A minibinder on the strand and helix of a DUF1508 domain

The surface covered in this study is an exposed β-strand and the helix beside it, on a DUF1508 domain-containing protein from Pseudomonadota. A 72-residue minibinder lays its third strand along the target's strand and rests its own helix against the target's helix. All structures and outcomes here come from computational prediction, and none has been measured.

Target sequence: MPAYEIRYRDQNGALTYTFSATCDDDGRARVLAHAMKTPGARLVEVWRDNAMIHARPSVTAARTTSNHMLKAG

Starting binder: HSLSGPLRVNMKLIKRREGKNYVLEANLFVSRGSYSQPIRKVMYFKSKKERKKNLRVFLRKTAKLISFLFFN

Modelled complex:
């Protein structure tokens, strides 16, 4: 079973909450990530093997392209 | 049908600082029957007071996570 890391971020991109757990597959990990989401989370990221396999939502439509610029780091 | 024994939980709770953040970290080893997994959970707070006030919520959400993982 792969190990996953779930990351939650606020509107400023700062981590507010993370957890690691094993899941059967990527689909299960995505369901878990949404099930554990807090109301304040702006971004949910699902990571496996140091690779982000899923992010929801991409930042709001009004700000999506600007947040993908180099300073999002 | 997938229940194969009692749930066993070992949890170590850590209160620490990380930069300007006050942190609650839980390191768990959870098992049920022949299946087990480590779970690590970290939550960040702006103040020690906020962390203290949210400890009960943190623990309740940890129980929800375990339930989701072991009682699909």
């Amino acid at each position: 079973m792969p190990a996953y890391e779930i990351r939650y971020r606020d509107q400023n991109g700062a981590l507010t909450y993370t957890f690691s757990a094993t899941c059967d597959d990527d689909g299960r990990a995505r369901v878990l990530a949404h099930a554990m989401k807090t109301p304040g989370a702006r971004l949910v990221e699902v990571w496996r093997d140091n690779a982000m396999i899923h992010a929801r939502p991409s930042v709001t439509a009004a700000r999506t392209t600007s947040n993908h610029m180099l300073k999002a780091g | 049908h997938s229940l194969s024994g009692p749930l066993r939980v070992n949890m170590k709770l850590i209160k620490r600082r990380e930069g300007k953040n006050y942190v609650l970290e839980a390191n768990l080893f959870v098992s049920r029957g022949s299946y087990s997994q480590p779970i690590r959970k970290v939550m960040y707070f702006k103040s020690k007071k906020e962390r203290k006030k949210n400890l009960r919520v943190f623990l309740r959400k940890t129980a929800k996570l375990i339930s989701f993982l072991f009682f699909n």

At the outset, binder residues R40, V42 and Y44 form backbone hydrogen bonds with target S20, T18 and T16. The binder's helix meets a mostly nonpolar patch that includes target F19, A21, L32, A35 and M36. Each variant is made from, and compared with, the baseline, meaning the best design so far. Swaps always name binder residues.

The first variant is L69Y, at a helix position where leucine rests against target A21. It ranks far lower than the baseline. The tyrosine keeps A21, reaches target L32 and forms a hydrogen bond to the backbone of T22. These added contacts do not explain the result, though a large ring with a polar tip may be hard to accommodate here.

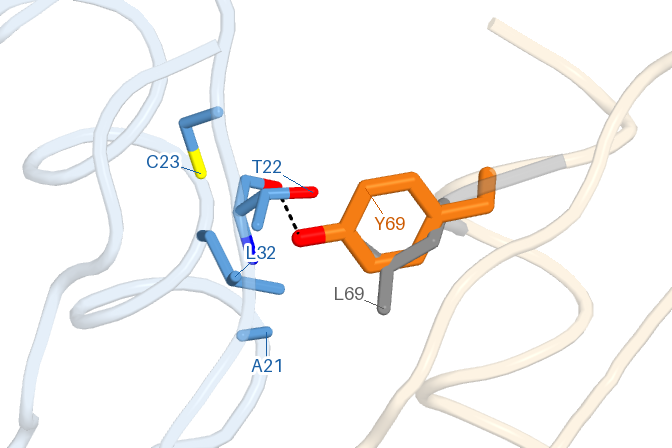
L69Y near target A21, T22, C23 and L32, with the old side chain gray, the new one orange and the target's residues blue. Each close-up shows one of several predicted models, with close polar atoms joined by dashes; the text counts only contacts that most of the models share.

M43F changes a strand residue that lies against target Y17. The modelled interface deteriorates. Phenylalanine touches the same tyrosine and finds no new partner, so the likely difference is fit: methionine can bend around a neighbouring ring, whereas another ring is broad and rigid.

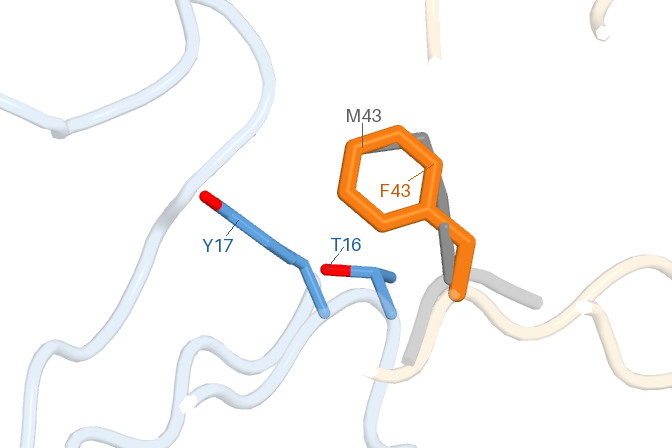
M43F beside target T16 and Y17.

R40M/K64I alters both strand and helix. R40 pairs through its backbone with target S20, while K64 lies along target M36 and donates a hydrogen bond to the backbone of A35. Predicted binding is much weaker. The binder takes a different pose, in which neither new residue holds a steady contact. Isoleucine cannot supply the lysine's side-chain hydrogen bond, but either swap could be responsible.

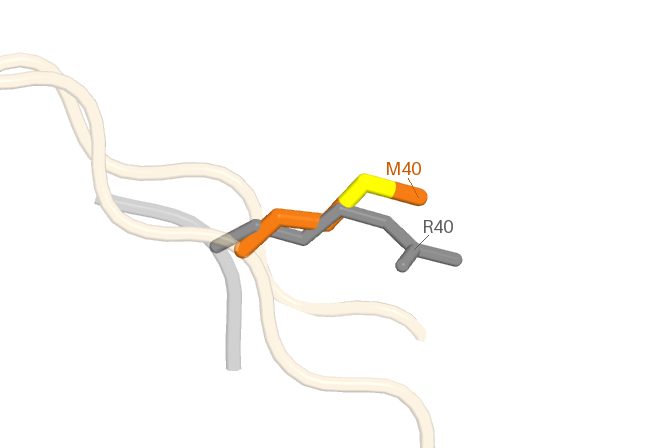
R40M, with the old binder laid onto the new pose and no target residue near enough to draw.

L69E puts an acid in place of the leucine touching target A21. This swap is expected to hurt. The pose changes, and the glutamate has no lasting partner on the target. Alanine offers nothing to compensate a charge, and together with the tyrosine result this suggests that the site suits a nonpolar side chain of moderate size.

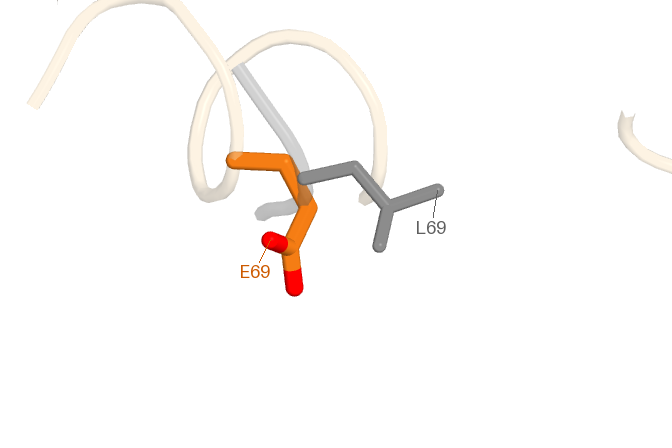
L69E, with the old binder overlaid on the new pose and no target residue within drawing range.

In Q37N/F68W, the outgoing glutamine is hydrogen-bonded to both the side chain and backbone of target T22, and the outgoing phenylalanine covers target V31, L32 and A35. The modelled interface deteriorates sharply. The binder sits differently, and both positions lose their hold. Asparagine may be too short to reach T22, or tryptophan too large for the helix surface; the pair cannot separate these explanations.

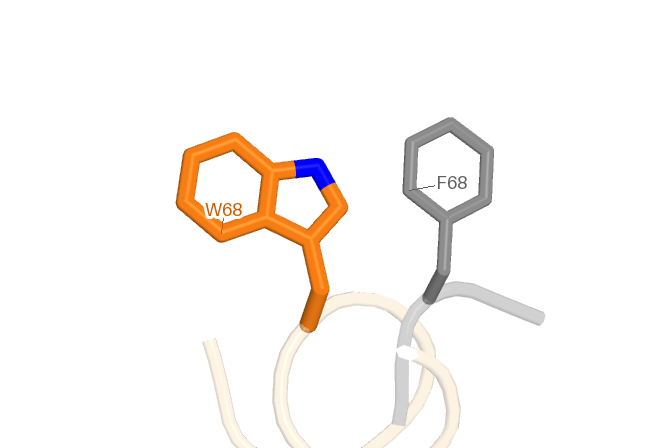
F68W, with the old binder superposed on the new pose and no target residue close enough to show.

P38Q/M43Y replaces a proline that only grazes target S20 and A21, along with the methionine against target Y17. The variant ranks lower. Glutamine stays as marginal as proline, and the new tyrosine still meets Y17. The result agrees with M43F in suggesting that a ring fits poorly at 43, although the loss of proline may contribute.

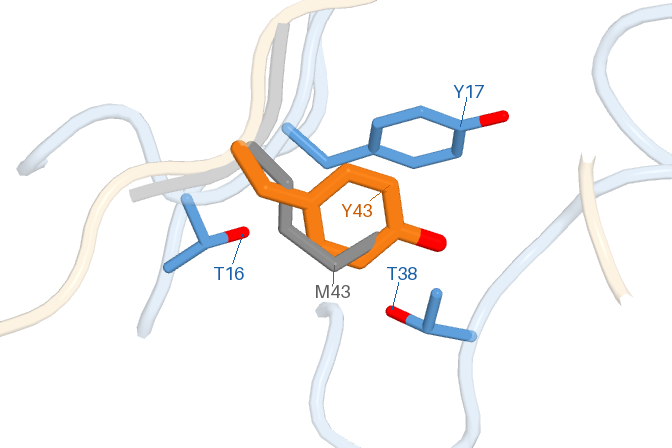
M43Y among target T16, Y17 and T38.

F68L reduces the side chain that covers target V31, L32 and A35. Predicted binding is stronger, and this variant becomes the baseline. Leucine keeps L32, gives up V31 and A35, and picks up M36. A smaller, branched group may settle more easily between the target's leucine and methionine.

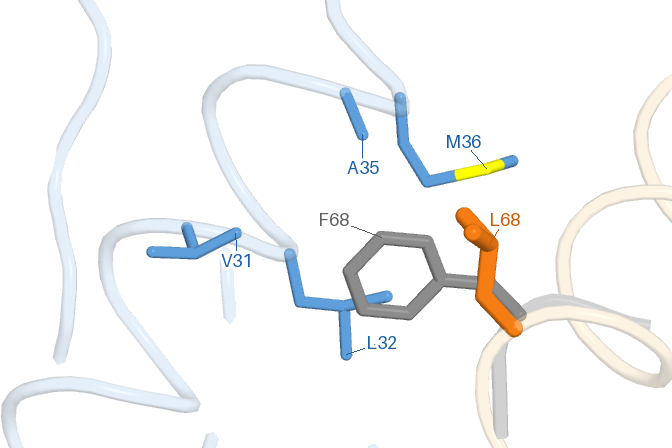
F68L against target V31, L32, A35 and M36.

L65R changes the leucine seated among target F19, L32 and M36. The design ranks below the baseline. Its pose shifts, and the arginine makes no stable contact. The probable cause is that a charged group would have to shed water to enter this hydrophobic cluster, with no opposite charge to receive it.

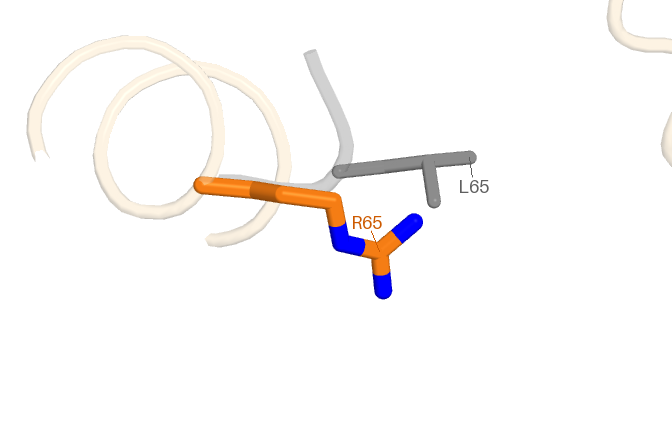
L65R, with the old binder placed on the new pose and no target residue near enough to appear.

V42I adds a carbon to a residue whose backbone pairs with target T18. The ranking is about the same, so valine stays. Isoleucine preserves the hydrogen bonding, as is reasonable for a contact made by the main chain and a swap between two β-branched residues that both suit strands.

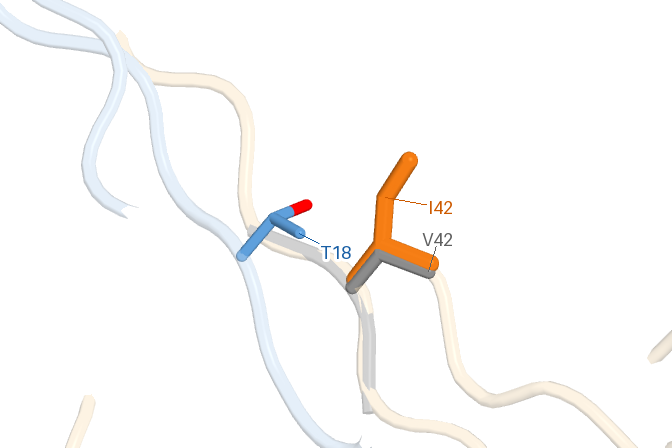
V42I opposite target T18.

L65F places a ring where leucine meets target F19, L32 and M36. It is expected to hurt considerably. Phenylalanine retains those partners and adds A21, but binder K64 and L68 lose M36, and binder L69 loses A21. The ring apparently props the helix away from the target, making its own contacts at its neighbours' expense.

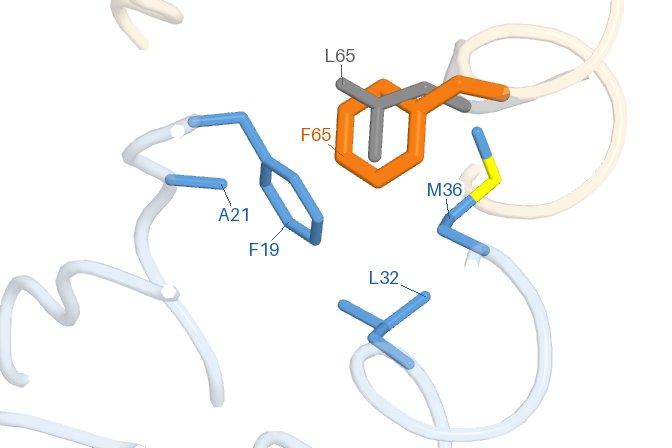
L65F among target F19, A21, L32 and M36.

K61L replaces a helix lysine that only brushes target M36 and K37. The modelled interface improves, and the swap is carried forward. Leucine makes a firm contact with M36, probably extending the hydrophobic seam by a turn of helix. Removing a positive charge near target K37 may also help.

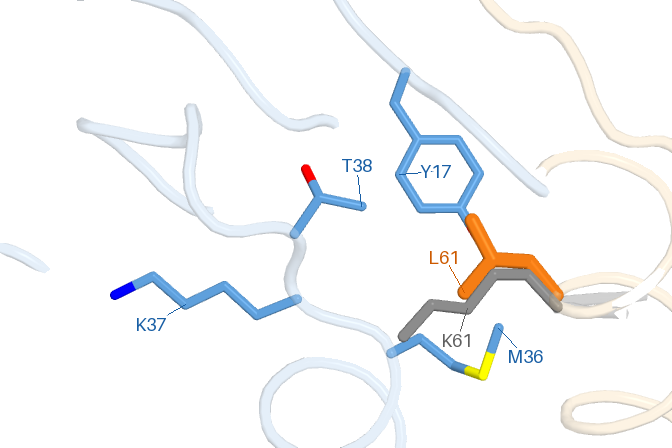
K61L near target Y17, M36, K37 and T38.

L61F/L65M exchanges the leucine on target M36 and the leucine among target F19, L32 and M36. Predicted binding is weaker. F61 keeps M36 and reaches T38, while M65 keeps F19 and M36 but releases L32, which binder L69 now touches. The seam seems to rearrange into a poorer fit, though neither swap can be singled out.

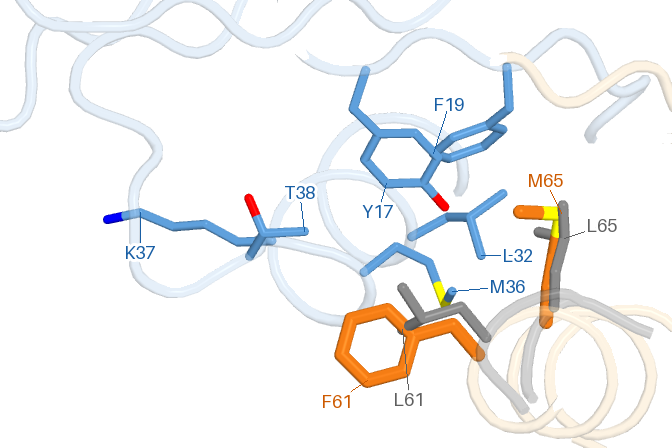
L61F and L65M with target Y17, F19, L32, M36, K37 and T38.

K41S/L68F shortens a strand lysine lying across target Y17 and F19, and restores phenylalanine where leucine touches target L32 and M36. This variant ranks higher and is the new baseline. Serine forms a hydrogen bond with Y17, and F68 covers L32 and A35. Binder Y44 also gains contact with Y17 and T18, including a hydrogen bond to T18, so a shorter residue at 41 may let the strands sit closer. The earlier preference for leucine at 68 points toward the serine as the helpful swap, but it is not tested alone.

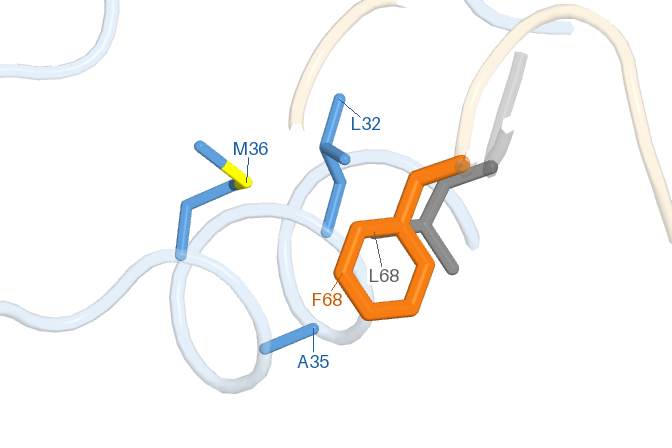
L68F against target L32, A35 and M36.

M43S/L65I trims the methionine on target Y17 and reshapes the leucine among target F19, L32 and M36. Predicted binding is essentially unchanged, and neither swap is kept. S43 only skims T16 and Y17, and I65 lets go of L32. Elsewhere, binder Y44 loses its hydrogen bond to T18 and L69 loses A21, while binder F58 gains Y17 and F68 gains side-chain and backbone contact with R28. The gains and losses plausibly cancel.

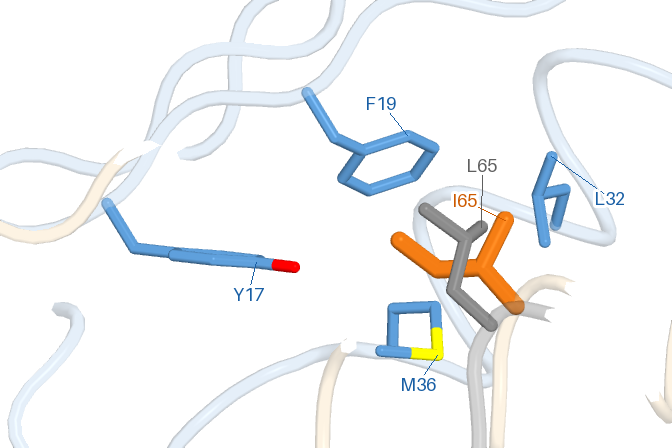
L65I with target Y17, F19, L32 and M36.

K46Y/F68Q changes a loop lysine at the fringe of target D10 and A14, and the phenylalanine on target L32 and A35. It ranks level with the baseline, which stands. Y46 remains in faint contact with D10, and Q68 keeps L32 but not A35. Unless the swaps offset each other, position 68 appears exposed enough to accept an uncharged polar group.

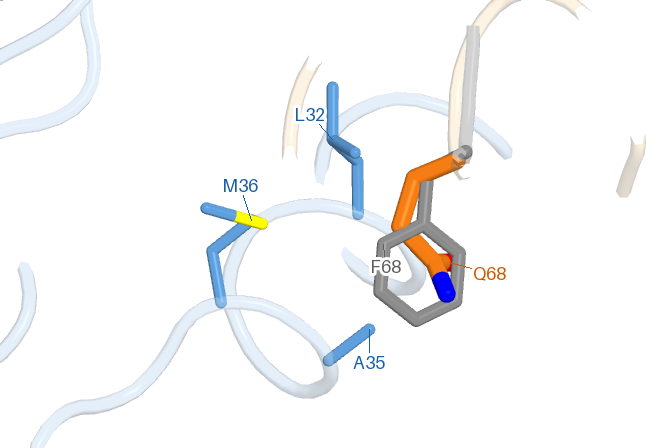
F68Q beside target L32, A35 and M36.

F58H replaces a helix phenylalanine in only glancing contact with target Y17. The modelled interface is neither better nor worse, and the swap is not adopted. Histidine has no steady target partner, and binder L61 loses M36. Position 58 seems peripheral, although the contacts do not explain why the loss at 61 costs so little.

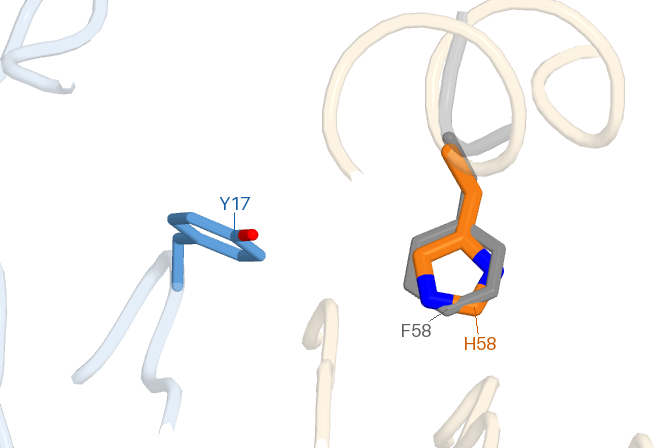
F58H near target Y17.

S41N lengthens the serine that is hydrogen-bonded to target Y17. It is expected to make little difference, and serine is retained. Asparagine keeps the hydrogen bond and also leans against Y17; binder F68 gains V31, while L61 loses M36. Either short polar side chain appears able to serve here.

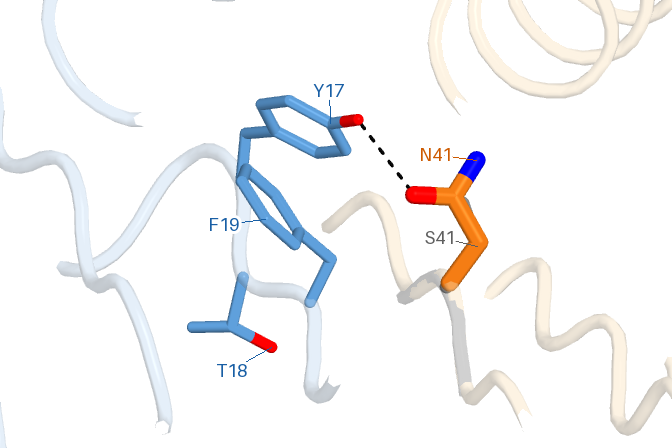
S41N with target Y17, T18 and F19.

The best design overall is the baseline established by K41S/L68F. Because position 68 has returned to phenylalanine, it differs from the start only by K41S and K61L. It ranks far higher than the starting binder, and its interface is predicted with confidence.

Final binder: HSLSGPLRVNMKLIKRREGKNYVLEANLFVSRGSYSQPIRSVMYFKSKKERKKNLRVFLRLTAKLISFLFFN

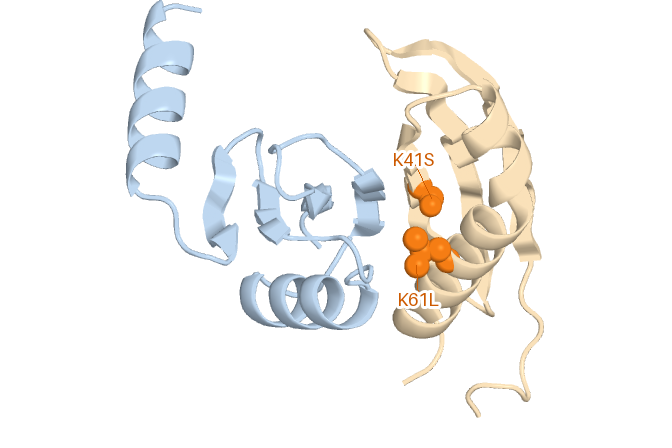
The whole final complex, with the target pale blue, the binder pale orange and the side chains that differ from the start as orange spheres.

For this target, the predictions favor a paired strand backed by a closely fitted hydrophobic helix. Along the binder's strand, positions 40, 42 and 44 supply backbone hydrogen bonds to target S20, T18 and T16, with Y44 also covering L15 through T18. Target Y17 is well served by a short hydrogen-bonding residue at 41, serine or asparagine, and by methionine at 43. Q37 and K64 provide polar anchors to target T22 and the A35 backbone, and seem worth keeping, though each is changed only alongside another swap.

On the binder's helix, the predictions favor leucine at 61 against target Y17, M36 and T38, at 65 among F19, L32 and M36, and at 69 on A21. Position 68 is more permissive, with leucine or phenylalanine against L32. They disfavor charges at 65 and 69, and aromatic rings at 43, 65 and 69, even where a ring adds contacts of its own.